Target, an ABM domain-containing protein from bacteria: MCRKERAVVIIRIFQVTIHSEYREDFERDFRTISVDTVQNHKGLISCHIAGPTQWNPDDYIMVTYWEDEDSLAAFAGENWNQAVIPPEMERYPRYFSVAHYKNDESNQQLP

Starting antibody Fv, with heavy (HC) and light (LC) chains each numbered sequentially: VH: EVKLLESGGGLVQPGGSQKLSCAASGFTLSDFWMSWVRQAPGKGLEWIGEISKSGGKTNYTPSLKDKFIISRDNAKNTLYLQMSKVRSEDTALYYCARLGFFTPGYWGQGTTLTVSS VL: DIVMTQAAFSNPVTLGTSASISCRSSKSLLDDKGVTFLYWYLQKPGQSPQLLIYQLSNRASGVPDRFSSSGSGTDFTLRISRVEAEDVGVYYCAQYYEVPITFGGGTKLEIK

Predicted structure:
Amino acid sequence: MCRKERAVVIIRIFQVTIHSEYREDFERDFRTISVDTVQNHKGLISCHIAGPTQWNPDDYIMVTYWEDEDSLAAFAGENWNQAVIPPEMERYPRYFSVAHYKNDESNQQLP
Amino acid sequence: EVKLLESGGGLVQPGGSQKLSCAASGFTLSDFWMSWVRQAPGKGLEWIGEISKSGGKTNYTPSLKDKFIISRDNAKNTLYLQMSKVRSEDTALYYCARLGFFTPGYWGQGTTLTVSS
Amino acid sequence: DIVMTQAAFSNPVTLGTSASISCRSSKSLLDDKGVTFLYWYLQKPGQSPQLLIYQLSNRASGVPDRFSSSGSGTDFTLRISRVEAEDVGVYYCAQYYEVPITFGGGTKLEIK
């Protein structure tokens, strides 16, 4: 059985801007519900969340690294260019987006 | 299927108290923020307030804050609206609603409270 | 609180023609990311409200393309092309820019 040649790691950046009145509840649920939604998927290399600085109040990201497109599609669906937001998280966003990038081969390590 | 069923309406005298219930099925209530909305006869929709997943945080329309208490019993999958010192203008159809992107996103059929002497 | 203002009645319309329903907010609903937090609901007689439009111009699932919505940060219009008998009801605009969530007073669409 021929194996696929070396797959390209896909970097997915989820960005969300929240209603600030729900910040404390969002931060708790983002750390739990949102991370748990992705954490045990096959092909996930890493998951990193980050919050705002003074320049981007109410903005949060989740950055995930995936072994290949197939593993990302197993998580996000065939049209993996769309966000995966659990119904339990739907109270919080004012705005969200996803962006996807191929990892550049010049990077020496994956996070 | 998400369903919300309100109950506890009926006839109440002015100055009285009433507690409305909303039974949720098809989803786990404790996973969602919930809301109450009312509609007086022949009038528009009025948001009463919302309650957090655990019940630890509530937000109300300011003019209604001292009359209405939203609470929940997650073990019974039930949302409540406690009303006190009711007046004739509190006569309305009271809706339970689940909050989400399309706030409110899912609505019950409502229960009617009639305040009359 | 953000006040949402609608006229109580639209001019009665002939089936198959266009109708417009106006809504004004007391504060801009446009945020710094370019999203406008305006929502439209239809309440048909004897029914609970149903969502038509979210975030200014996006149709909810199952809503026909003859419904459209546009506006500025404070002035909004729901347009119904080719009005059908099933469109009869009360149309509410609502804002979710901030709590408390507030609704307009509703505009009743009437057929001639």

All structures and binding outcomes here are computed predictions, not measurements.

## Candidate 1

Problem: HC Lys57 hydrogen-bonds to the backbone of target Glu21. What does HC K57V do?

Solution: Predicted affinity decreases sharply, and no reliable complex emerges. Valine's side chain cannot donate a hydrogen bond and brings no positive charge to this acidic spot, which may explain the loss.

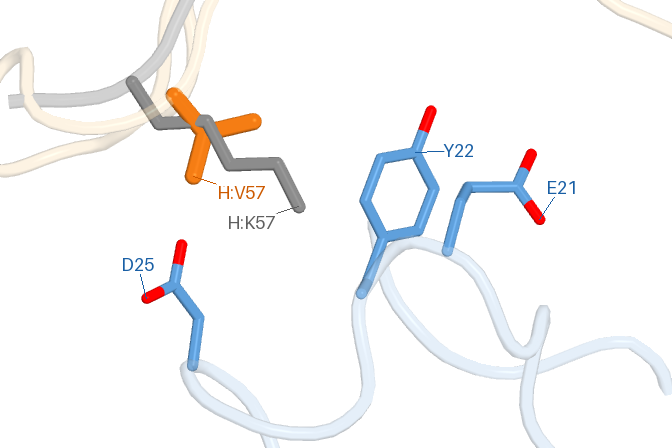
HC K57V near target Glu21, Tyr22 and Asp25, with the old side chain gray, the new one orange and target residues blue. Dashes in these pictures mark polar contacts in a single prediction; some don't hold up in repeat predictions, and the text doesn't count them.

## Candidate 2

Problem: HC Phe32 rests against target Pro87 and Glu88. How does HC F32I fare?

Solution: It is predicted to bind more weakly, and its placement is uncertain. Branched isoleucine probably cannot cover this surface as a flat ring does.

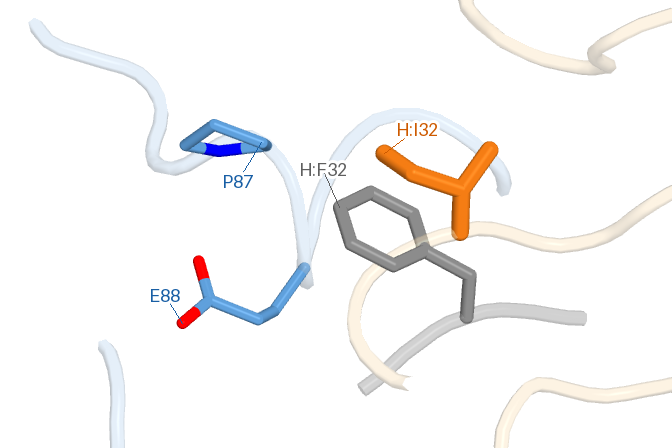
HC F32I beside target Pro87 and Glu88.

## Candidate 3

Problem: HC Glu50 forms a salt bridge with target Arg91, and both touches and hydrogen-bonds to target Tyr22. What follows from HC E50Q?

Solution: The modelled interaction gets far weaker, with no dependable binding geometry. Glutamine keeps the size and can still form hydrogen bonds, so the missing negative charge is the likely cause.

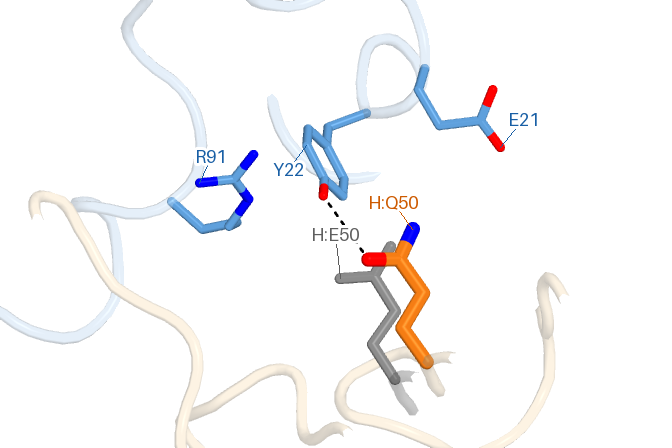
HC E50Q with target Glu21, Tyr22 and Arg91.

## Candidate 4

Problem: LC Tyr96 lies against target His19 and Arg91, hydrogen-bonding to the latter. What happens with LC Y96D?

Solution: The calculation strongly disfavors it and leaves its contacts unresolved. Aspartate could in principle pair with arginine, but that apparently cannot replace tyrosine's reach and broad ring.

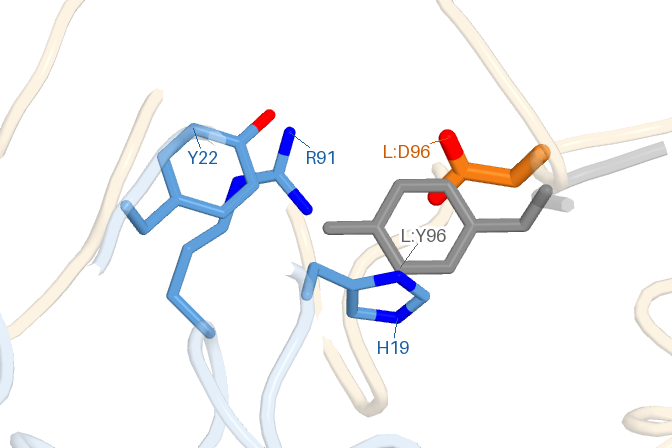
LC Y96D, overlaid on the working design's pose, with target His19, Tyr22 and Arg91.

## Candidate 5

Problem: LC Val99, in CDR-L3, only grazes target Glu21 and Tyr22. What is the effect of LC V99L?

Solution: Predicted affinity increases, and this candidate replaces the starting Fv as the working design. Leucine settles against target Glu21, its extra length probably closing a small gap.

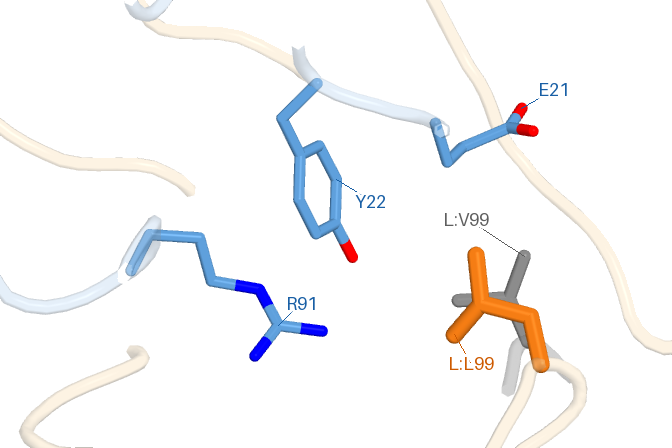
LC V99L near target Glu21, Tyr22 and Arg91.

## Candidate 6

Problem: HC Phe32 covers target Pro87 and Glu88, and HC Leu99 touches target Arg91. HC Lys53 makes a salt bridge to target Asp29 and a hydrogen bond to the backbone of target Glu88. How does HC F32Y + K53W + L99I compare?

Solution: It is predicted to bind much more weakly and cannot be placed with confidence. Losing the lysine's polar contacts is a plausible cause, though the three effects cannot be separated.

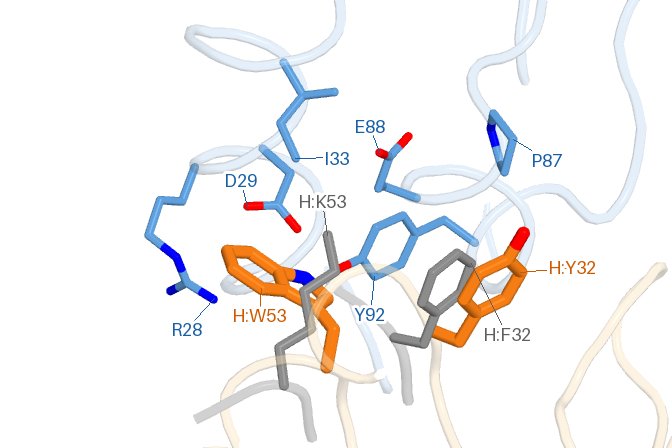
HC K53W + F32Y, overlaid on the working design's pose, near target Asp29, Ile33, Pro87 and Glu88.

## Candidate 7

Problem: HC Ser52, in CDR-H2, has no consistent contact with the target. What does HC S52K do?

Solution: The modelled interaction weakens greatly, and no trustworthy arrangement is found. No known contact explains this, although a long, charged side chain might disturb its neighbors in the loop.

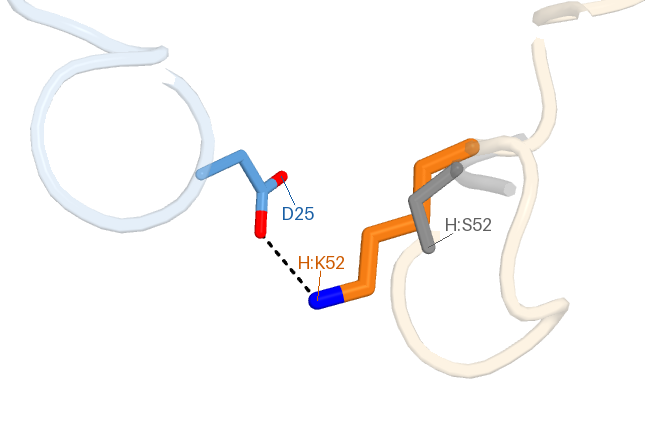
HC S52K with target Asp25.

## Candidate 8

Problem: HC Asp31 presses against the like-charged target Glu88. LC Lys33 touches target Thr17 and Tyr95 and forms a salt bridge with target Asp59, while the LC Tyr97 backbone hydrogen-bonds to target Arg94. What comes of HC D31S + LC K33R + LC Y97P?

Solution: The calculation favors the combination, and all three mutations enter the working design. HC Ser31 only brushes target Glu88, presumably easing repulsion. LC Arg33 keeps the salt bridge and the target Tyr95 contact, and hydrogen-bonds to target Thr17. LC Pro97 trades the backbone bond for contact with target His19, and HC Asn59 gains a hydrogen bond to target Glu21. No single mutation can be credited.

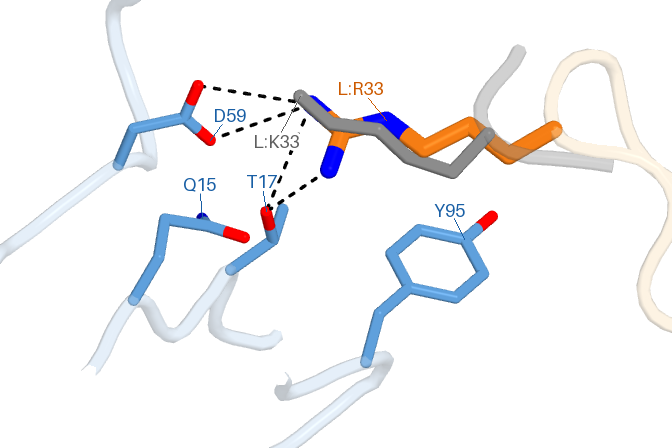
LC K33R among target Gln15, Thr17, Asp59 and Tyr95.

## Candidate 9

Problem: HC Phe101, in CDR-H3, nestles against target Ile85, Glu90 and Phe96. How does HC F101Y fare?

Solution: Predicted affinity decreases. Of those partners, tyrosine retains only target Phe96, suggesting that its hydroxyl fits poorly in this largely nonpolar patch.

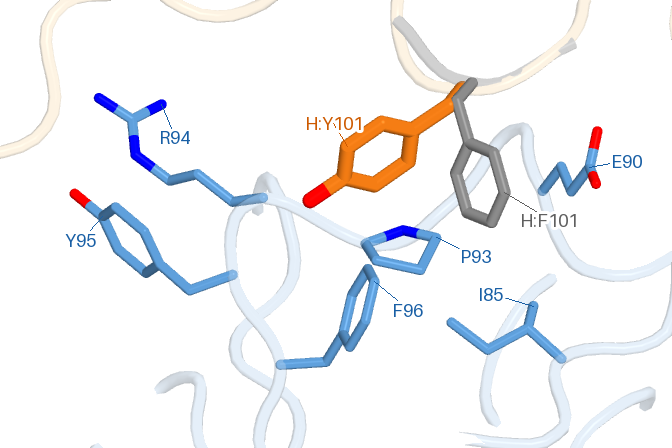
HC F101Y near target Ile85, Glu90, Pro93 and Phe96.

## Candidate 10

Problem: LC Ile101 makes only glancing contact with target Arg91. What happens with LC I101V?

Solution: This candidate is predicted to bind more weakly. Valine has no lasting target contact, and LC Tyr96 loses a hydrogen bond to target Tyr22. The larger isoleucine may help position its neighbors.

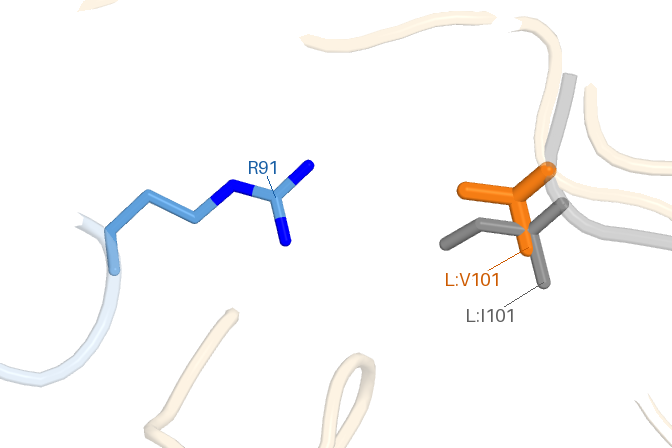
LC I101V with target Arg91.

## Candidate 11

Problem: LC Asp31, in CDR-L1, forms a salt bridge with target Arg94. What follows from LC D31S?

Solution: The modelled interaction gets stronger, so the mutation joins the working design. Serine gives up the salt bridge but touches and hydrogen-bonds to target Tyr95. Contacts in CDR-H3 also shift: HC Phe101 leaves target Ile85 and Phe96 and replaces HC Leu99 against target Arg91, while HC Phe102 picks up target Pro93 and Phe96. The gain may reflect the new bond, this repacking or both.

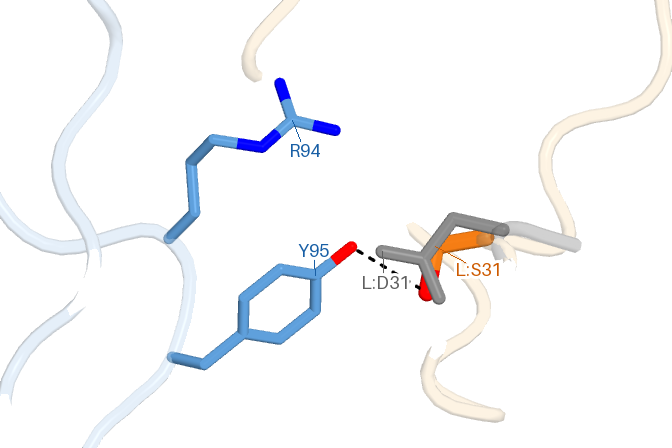
LC D31S beside target Arg94 and Tyr95.

## Candidate 12

Problem: HC Phe32 still lies on target Pro87 and Glu88. What is the effect of HC F32L?

Solution: Predicted affinity falls steeply. Leucine holds only target Pro87. Elsewhere, HC Thr103 stops packing against target Glu90, as does LC Pro97 against target Arg94. New packing of HC Lys53 on target Glu88 and a salt bridge from HC Arg98 to target Glu90 do not compensate. As with isoleucine, hydrophobicity without the ring seems insufficient.

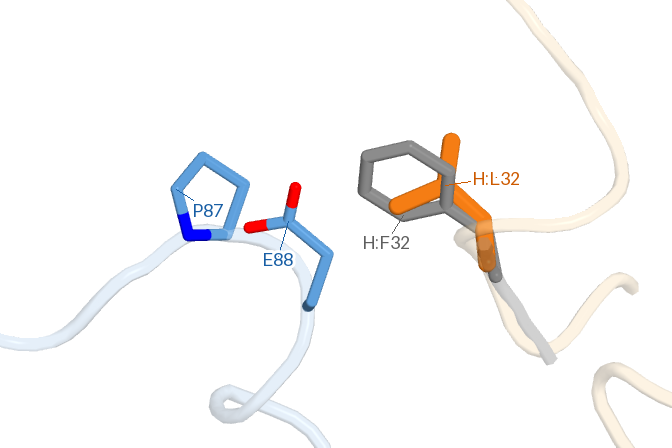
HC F32L beside target Pro87 and Glu88.

## Candidate 13

Problem: HC Thr103 touches and hydrogen-bonds to target Glu90, LC Tyr96 does the same with target Arg91, and LC Pro97 rests on target His19 and Arg94. How does HC T103L + LC Y96D + LC P97Y compare?

Solution: It is heavily disfavored by the calculation. HC Leu103 loses steady contact, LC Asp96 forms a salt bridge with target Arg91, and LC Tyr97 regains its backbone bond to target Arg94. The CDR-H3 repacking of candidate 11 largely reverses. The causes are entangled, but LC Y96D was also strongly disfavored alone, suggesting that a salt bridge is a poor substitute for this tyrosine.

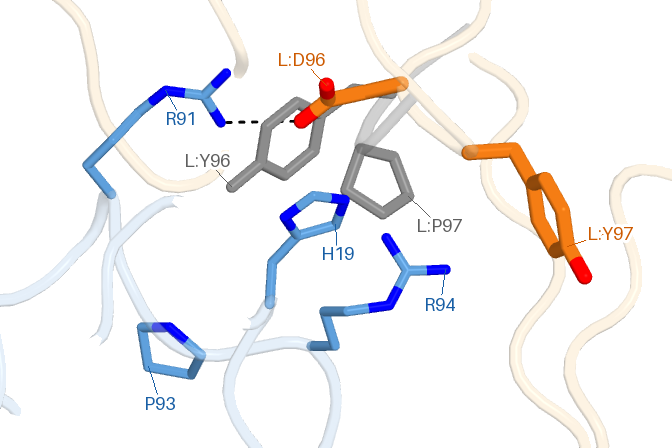
LC P97Y + Y96D with target His19, Arg91, Pro93 and Arg94.

## Candidate 14

Problem: HC Lys53 links target Asp29 and the backbone of target Glu88. What does HC K53Y do?

Solution: Much weaker binding is predicted, and the geometry is left uncertain. Tyrosine is bulky and uncharged, so it cannot keep the salt bridge and probably fits badly between these two parts of the target.

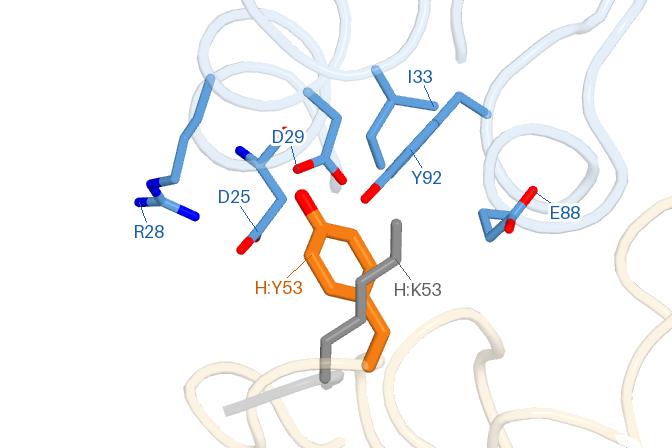
HC K53Y, overlaid on the working design's pose, near target Asp25, Asp29, Glu88 and Tyr92.

## Candidate 15

Problem: HC Phe32 contacts target Pro87 and Glu88, HC Lys53 bonds to target Asp29 and Glu88, and LC Tyr96 holds target Arg91. What comes of HC F32L + HC K53N + LC Y96S?

Solution: The modelled interaction gets far weaker, and no credible complex forms. Shrinking all three side chains probably removes several contacts at once, and HC F32L was already very costly alone.

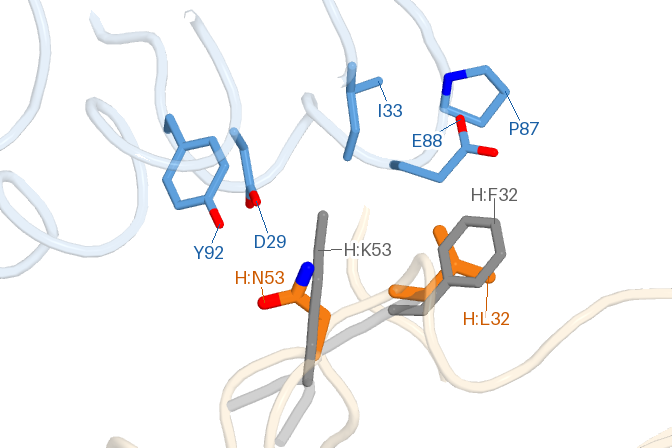
HC K53N + F32L, overlaid on the working design's pose, near target Asp29, Pro87, Glu88 and Tyr92.

## What the predictions favor

The best design is candidate 11, carrying HC D31S + LC D31S + LC K33R + LC Y97P + LC V99L. It is predicted to bind far more tightly than the starting Fv, with a confidently modelled interface.

Final sequence: VH: EVKLLESGGGLVQPGGSQKLSCAASGFTLSSFWMSWVRQAPGKGLEWIGEISKSGGKTNYTPSLKDKFIISRDNAKNTLYLQMSKVRSEDTALYYCARLGFFTPGYWGQGTTLTVSS VL: DIVMTQAAFSNPVTLGTSASISCRSSKSLLSDRGVTFLYWYLQKPGQSPQLLIYQLSNRASGVPDRFSSSGSGTDFTLRISRVEAEDVGVYYCAQYPELPITFGGGTKLEIK

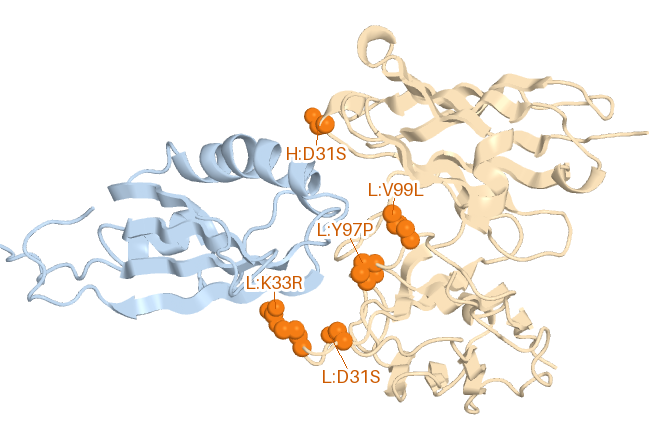
The final complex, with the target pale blue, the binder pale orange and side chains that differ from the start shown as orange spheres.

The predictions favor a binder that surrounds target Arg91 with a negative charge at HC 50 and aromatic rings from LC Tyr96, HC Phe101 and the unvaried HC Trp33. Lysines at HC 53 and HC 57 suit target Asp29 and Glu21, respectively, and phenylalanine at HC 32 suits target Pro87 and Glu88. HC residues 101 to 103 hold target Glu90 through hydrogen bonds and packing.

Around this core, the calculation prefers leucine at LC 99 and a small, neutral serine at LC 31, facing target Tyr95. HC Ser31, LC Arg33 and LC Pro97 are favored as a group.

The predictions argue against removing the CDR-H2 charges, adding lysine at HC 52, or giving up the rings at HC 32 and LC 96. Even conservative changes can lower predicted affinity, including an added hydroxyl at HC 101 or a shorter side chain at LC 101.